Engineer: The target is a bacterial HNH domain-containing protein, possibly just one domain of it, and the binder is a nanobody.

Target sequence: MPCQLCQRPVDDLTEHHLVPRQHTRRRQLPTSETVLLCRPCHKQIHTLFDNHTLARDLNTLEQLQAEPKLQTFVAWVRKQQPHKRVRSYR

Starting nanobody: QVQLQESGGGLVQPGGSLRLSCAASGRTLSGPYLSWFRQAPGKEREFVAVAGRFSGSLFYADSVQGRFTVSRDDAKNTVYLQMNSLKPEDTAVYYCAIIVVRDDGRLQIYWGQGTQVTVSA

Predicted starting complex, target first:
């Protein structure tokens, strides 16, 4: 199963809630849909955007895929080998 | 104990359509990710499509984007793959899979037996 953001075939995918759980629980809403992301992509999303921004503006896979800062990161991370550790940055 | 059985494969001409079905027993399909993979002779198994846990997040391999549609019917405990505009390079054994995120965060994948799709020019 490839990462749903960068499409690299990696062994260790993590589950990202499209609307952060803290946001939905505070408002007594159901748990949101999820996507499977590699650790670098998952960490980069939370490095760049707070939970409020994710819930408001980046709550679909399509919105994440279209986000310019994430597209820049994905272009870079796709050049790395799947098992290489990558750093998150602003 | 989950068992998955694909059906709907067959021989089709280029440009044709097929609809694959995958029936599950021993587990409901609500909750896990529902996915399709394929394997052509001499190649590694490759990802085709996945429906998220609530079917709101659909994701496709670039090679099938816009031609294939994954869906689920939780009442029938069945996942589907609608394949349109088929090409000879789509010839493969198609596997459905369910992907469960375990409590420890690891992925557990349960595979179907496969169904042959042949697109003959």
């Amino acid at each position: 199963m490839p990462c749903q953001l960068c499409q690299r075939p990696v062994d260790d995918l993590t589950e990202h809630h499209l609307v952060p759980r803290q946001h939905t629980r505070r408002r007594q809403l159901p748990t949101s849909e999820t996507v499977l992301l590699c650790r670098p992509c998952h960490k980069q999303i939370h490095t760049l955007f707070d939970n409020h921004t994710l819930a408001r503006d980046l709550n679909t896979l399509e919105q994440l895929q279209a986000e310019p800062k994430l597209q820049t990161f994905v272009a870079w991370v796709r050049k790395q080998q799947p098992h290489k550790r990558v750093r998150s940055y602003r | 104990q989950v068992q998955l059985q694909e059906s709907g494969g067959g021989l089709v001409q280029p440009g044709g359509s097929l609809r694959l079905s995958c029936a599950a027993s021993g587990r409901t399909l609500s909750g896990p990710y529902l996915s399709w993979f394929r394997q052509a002779p001499g190649k590694e198994r490759e990802f085709v499509a996945v429906a998220g846990r609530f079917s709101g997040s659909l994701f496709y391999a670039d090679s099938v984007q816009g031609r294939f549609t994954v869906s689920r019917d939780d009442a029938k405990n069945t996942v589907y793959l609608q394949m349109n505009s088929l090409k000879p390079e789509d010839t493969a054994v198609y596997y459905c899979a369910i992907i469960v995120v375990r409590d420890d965060g690891r992925l557990q994948i349960y595979w179907g037996q496969g169904t042959q799709v042949t697109v003959s020019a």

Where is the site?

Analyst: Numbering each chain sequentially, the nanobody's CDR2 meets the target's loop around E33, and its Y33 hydrogen-bonds to target E15 and T34. Framework and CDR3 residues cover target M1. All structures and outcomes here are computed, not measured.

Engineer: Tell me if I109→Y in the nanobody compromises binding.

Analyst: No, it is predicted to strengthen it. I109 has no stable contact, whereas the longer, polar tyrosine hydrogen-bonds to the backbone of target M1. Binder S57 also settles against target L61. This variant becomes the reference, the design to beat.

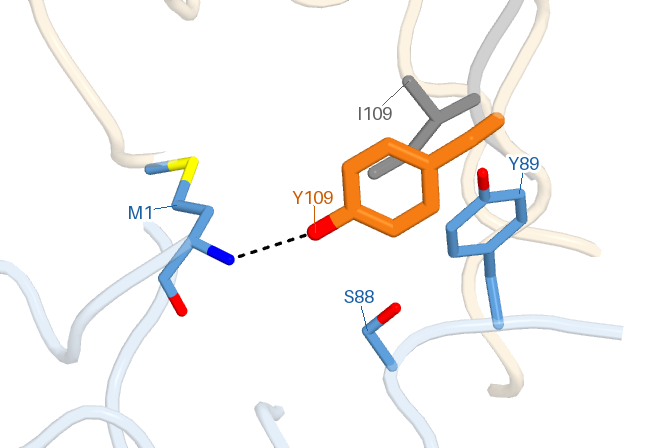
I109→Y near target M1, S88 and Y89, with the old side chain gray, the new one orange and target residues blue. Dashes in these pictures mark polar contacts in a single prediction; the discussion ignores those that don't recur across predictions.

Engineer: I need a binder at least as good as the reference. Does S55→D clear that bar?

Analyst: No, it is predicted to fall short. The backbone hydrogen bond to target E33 survives and binder F37 gains target Y89, but binder S57 leaves target L61. Holding a carboxylate so near E33 may be costly.

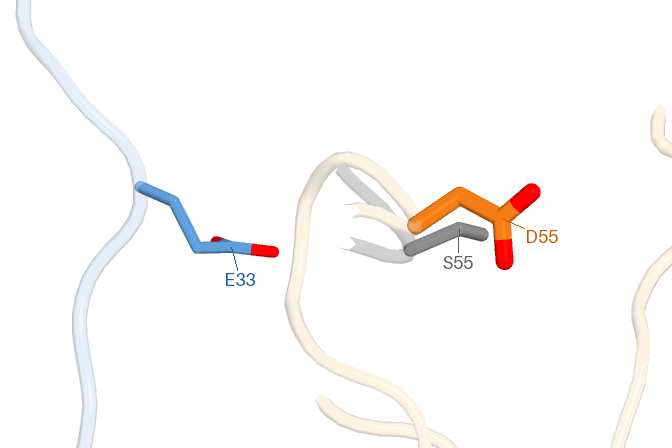
S55→D beside target E33.

Engineer: How does V50→F/G105→N/Q108→Y change binding?

Analyst: It erodes predicted binding. F50 reaches beyond target M1 to Q4 and L36, while the other two add no contacts. Despite extra packing elsewhere, binder S55 loses its bond to target E33, and S57 leaves target L61. The larger ring may displace CDR2.

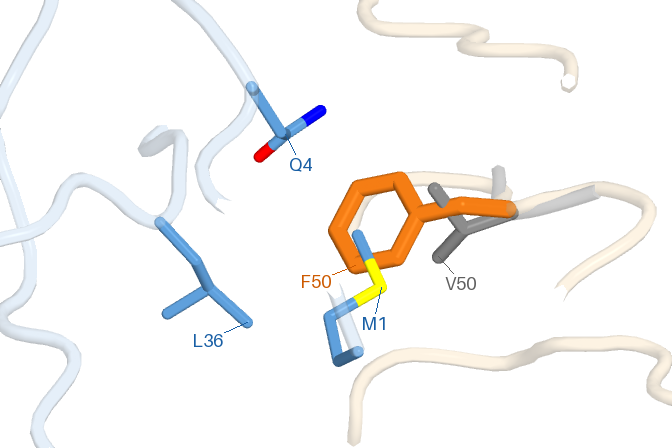
V50→F with target M1, Q4 and L36.

Engineer: Does R53→K/S57→T compromise binding?

Analyst: No, modelled binding improves, and this becomes the reference. Lysine keeps arginine's salt bridge to target E15. Threonine, with its extra methyl, rests against target E33 as well as L61. That may outweigh the backbone bonds to E33 that binder S55 and G56 lose, though neither substitution is tested alone.

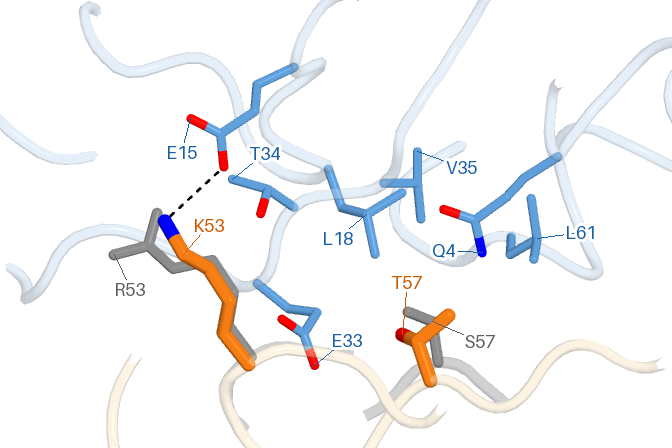
R53→K/S57→T near target E15, E33 and L61.

Engineer: Is K53→Y/V101→Y at least as good as the reference?

Analyst: No, it is predicted to be weaker. Y101 extends from target E15 to T14 and L36, but neutral Y53 cannot keep the salt bridge to E15, and binder F54 loses its hold on target S32 and E33. Those losses probably exceed the gains.

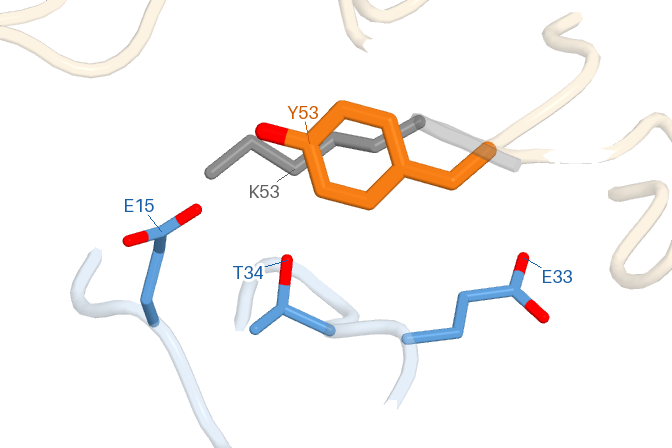
K53→Y near target E15, E33 and T34.

Engineer: What does G52→T do to binding?

Analyst: It lowers predicted binding. Glycine only grazes target E33, while threonine packs against it and hydrogen-bonds to it. Binder G56 regains its bond, but K53, F54 and T57 each lose a contact with that target loop. A side chain branching next to the backbone may crowd its neighbors.

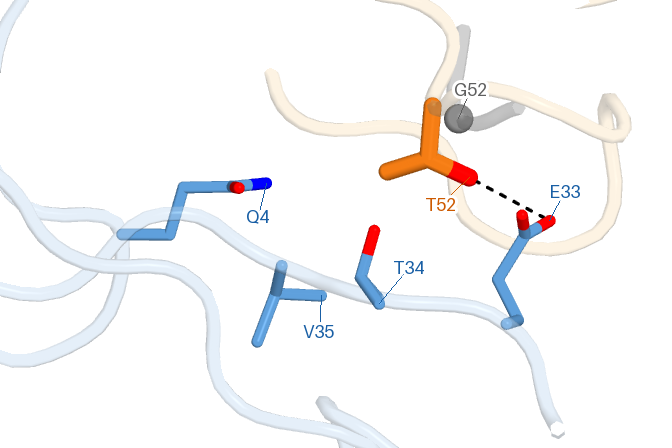
G52→T with target Q4, E33, T34 and V35.

Engineer: Tell me if S55→E compromises binding.

Analyst: No, predicted binding is about the same, and the reference stays. Serine here only brushes target E33, and glutamate makes no lasting contact. So negative charge alone probably doesn't explain the earlier aspartate result.

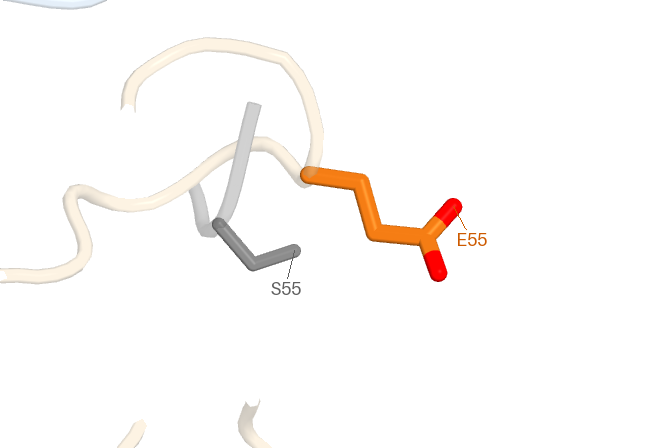
S55→E, with no target residue close enough to draw.

Engineer: Does G52→R meet the reference's standard?

Analyst: No, it is predicted to fall far short. No reliable pose emerges, so there are no new contacts to read. Arginine might seem to suit target E33, but it is plausibly too large for the space glycine leaves.

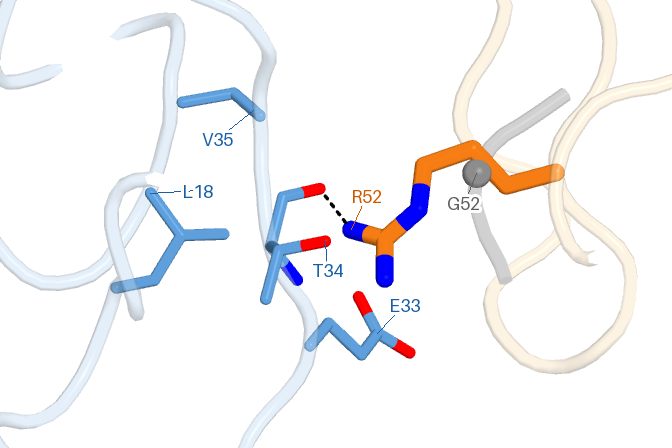
G52→R near target L18, E33, T34 and V35.

Engineer: Briefly, how does F54→L change binding?

Analyst: It boosts predicted binding and becomes the reference. Leucine gives up target S32 but keeps the packing and backbone bond to E33, and binder S55 and G56 recover their backbone bonds to E33. The smaller side chain may let CDR2 sit more snugly.

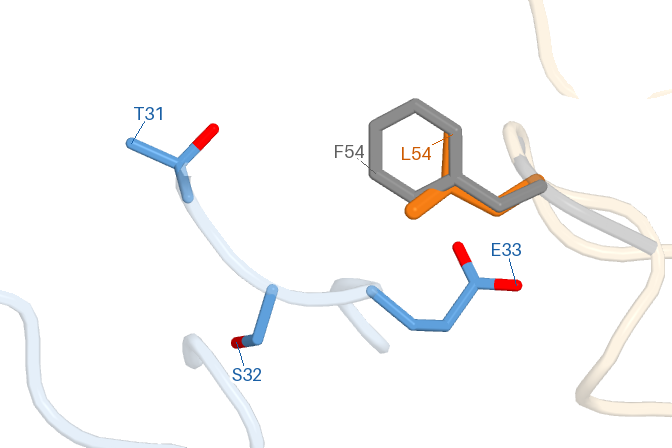
F54→L beside target T31, S32 and E33.

Engineer: Does L54→R/L107→F hurt binding?

Analyst: Yes, the predicted loss is large. R54 gains a hydrogen bond to the backbone of target T31 but stops packing against E33. F107 meets target L13 and L36 just as leucine does. These modest changes don't explain so large a drop.

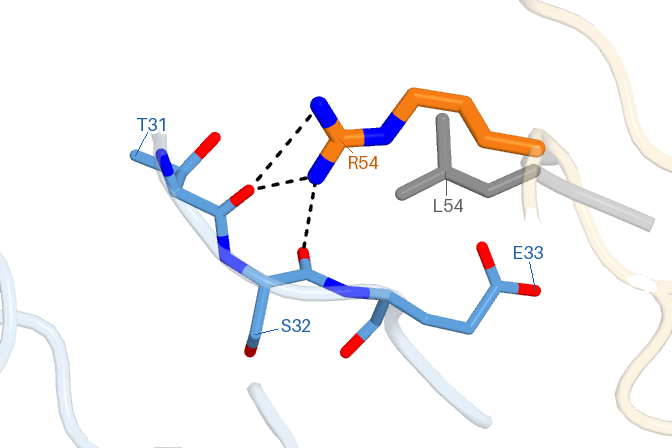
L54→R beside target T31, S32 and E33.

Engineer: Does L58→K/D104→S/Y109→F clear the bar?

Analyst: No, computed binding is weaker. Binder position 58 still only skims target L61, and 104 remains out of contact. Lacking the hydroxyl, F109 loses the bond to target M1's backbone, which is the likeliest cause.

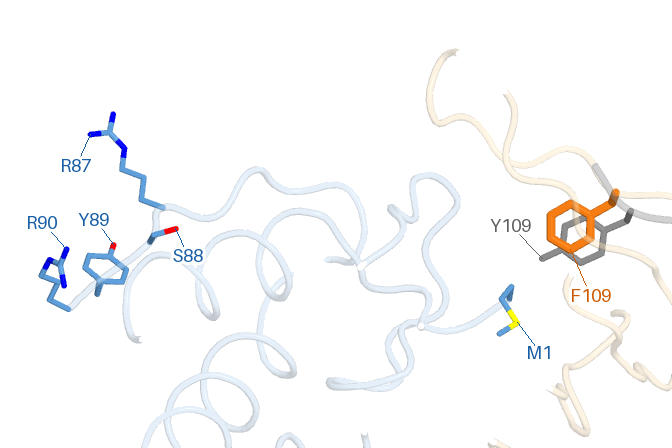
Y109→F near target M1 and R87 through R90.

Engineer: How does Y33→F/G52→V/S55→R affect binding?

Analyst: It sharply erodes predicted binding, leaving no trustworthy pose. The variant removes the hydroxyl of binder Y33, which bonds to target E15 and T34, and puts a branched residue at 52 and a bulky one at 55. Any could contribute.

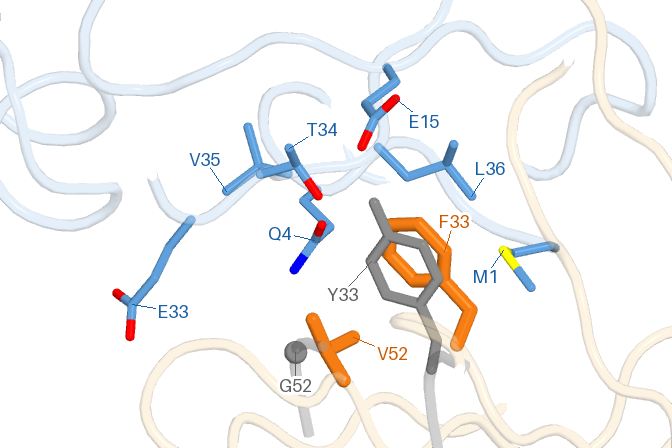
Y33→F/G52→V near target E15, E33, T34 and L36.

Engineer: Tell me if Q108→T compromises binding.

Analyst: No, modelled binding is essentially intact. Neither residue holds a contact with the target, and the reference stays.

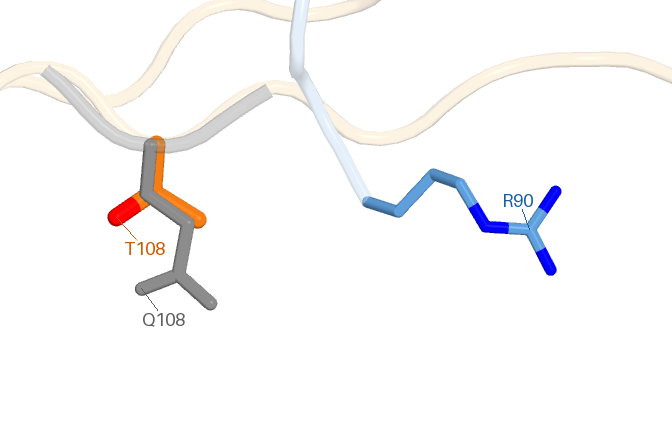
Q108→T near target R90.

Engineer: Is G52→V/L54→I/Y109→M as good as the reference?

Analyst: No, it is predicted to be far weaker, with no dependable pose. Methionine lacks the hydroxyl that reaches target M1, and CDR2 gains two branched side chains beside target E33. Valine at 52 again accompanies a lost pose, which suggests crowding without proving it.

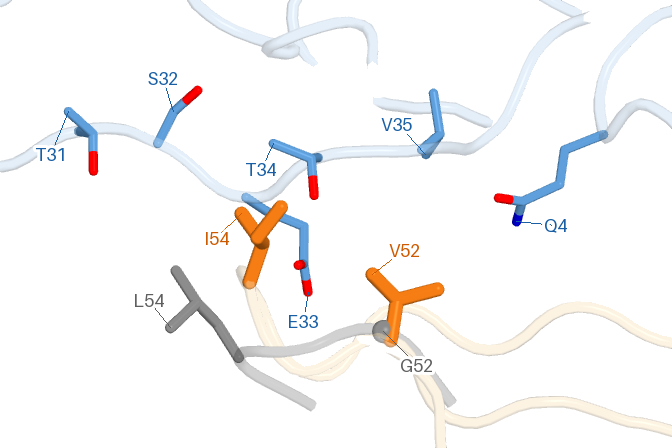
G52→V/L54→I laid onto the reference's pose, near target Q4 and T31 through V35.

Engineer: What does Y33→K/G105→Y do?

Analyst: It weakens predicted binding. K33 still bonds to target T34 but, despite its charge, not to E15. Binder K53 loses its salt bridge, and S55 and G56 lose their bonds to target E33. Y105, like glycine, hardly meets target L13. The ring at binder position 33 may help organize the interface.

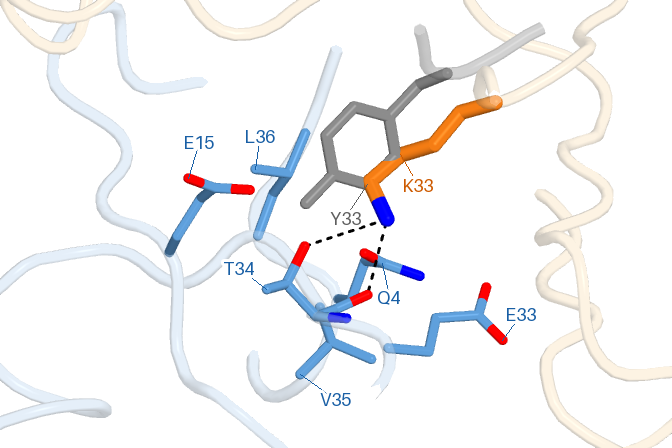
Y33→K near target E15, T34 and L36.

Engineer: Does Y33→F/S55→P compromise binding?

Analyst: Yes, according to the prediction. F33 lies against target T34, V35 and L36 but loses both hydrogen bonds. Proline has no backbone NH to donate, and binder positions 53 through 56 all lose their bonds to target E33. Either substitution could be responsible.

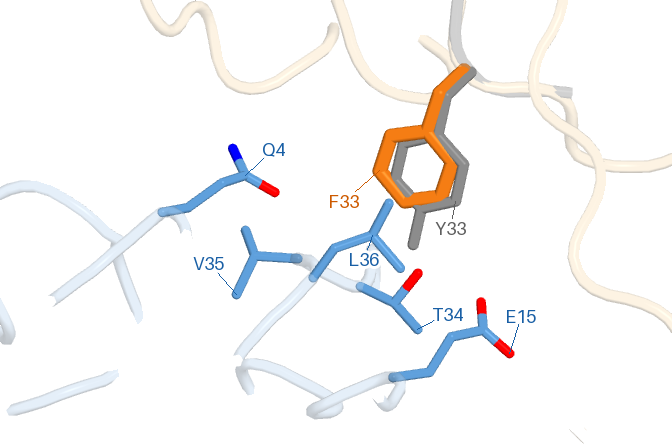
Y33→F near target E15, T34, V35 and L36.

Engineer: Does P32→S/G52→N/G56→L clear the bar?

Analyst: Yes, it is predicted to surpass the reference and replaces it. N52 hydrogen-bonds to target Q4 and the T34 backbone, so position 52 can take a side chain, perhaps because asparagine is compact, polar and branches farther out. L56 keeps its backbone bond and adds packing on target E33. Binder S32, like proline, makes no steady contact, and F59 lets go of target L61. The three share the credit.

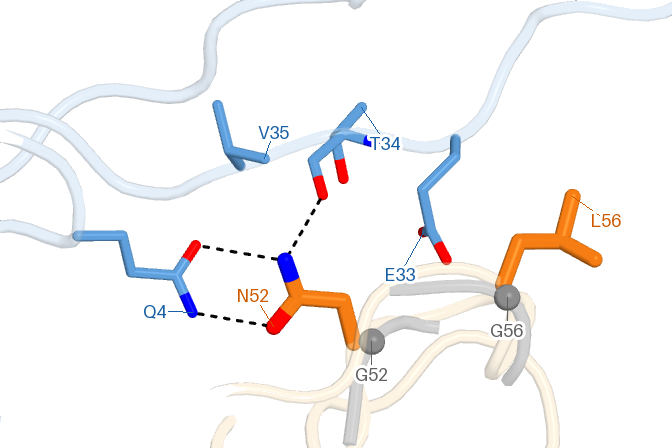
G52→N/G56→L with target Q4, E33, T34 and V35.

Engineer: Which design is best overall?

Analyst: That one, with a confidently modelled interface and far better predicted binding than the start. It carries P32→S/G52→N/R53→K/F54→L/G56→L/S57→T/I109→Y.

Final nanobody: QVQLQESGGGLVQPGGSLRLSCAASGRTLSGSYLSWFRQAPGKEREFVAVANKLSLTLFYADSVQGRFTVSRDDAKNTVYLQMNSLKPEDTAVYYCAIIVVRDDGRLQYYWGQGTQVTVSA

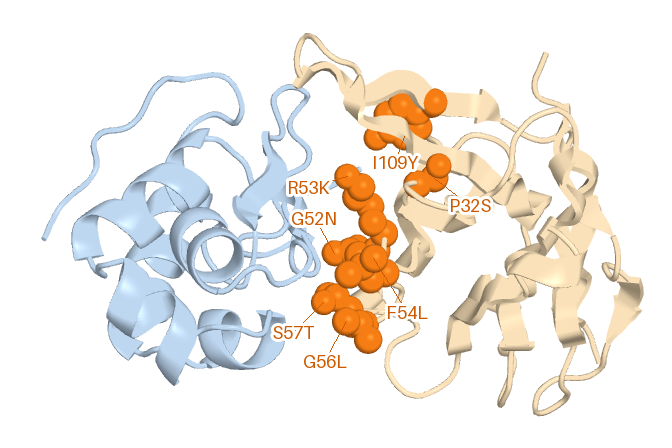
The final complex, with the target pale blue, the binder pale orange and side chains that differ from the start as orange spheres.

Engineer: What does this target want from a binder?

Analyst: The predictions favor a CDR2 that cradles target E33 with backbone hydrogen bonds from positions 53 through 57, with leucines at 54 and 56 and threonine at 57 for packing. They favor a positive residue at 53 for target E15, tyrosine at 33 for target E15 and T34, and asparagine at 52 for target Q4 and T34. Target M1 suits a nonpolar cover from binder F47, V50 and I99, plus the hydroxyl of Y109, while binder L107 covers target L13 and L36.

They disfavor threonine, valine or arginine at binder position 52 and aspartate at 55. On the evidence of combined substitutions only, they also disfavor proline at 55, arginine at 54, larger rings at 50 or 101, and losing either tyrosine hydroxyl. Added contacts tend not to pay when they loosen CDR2's hold on target E33.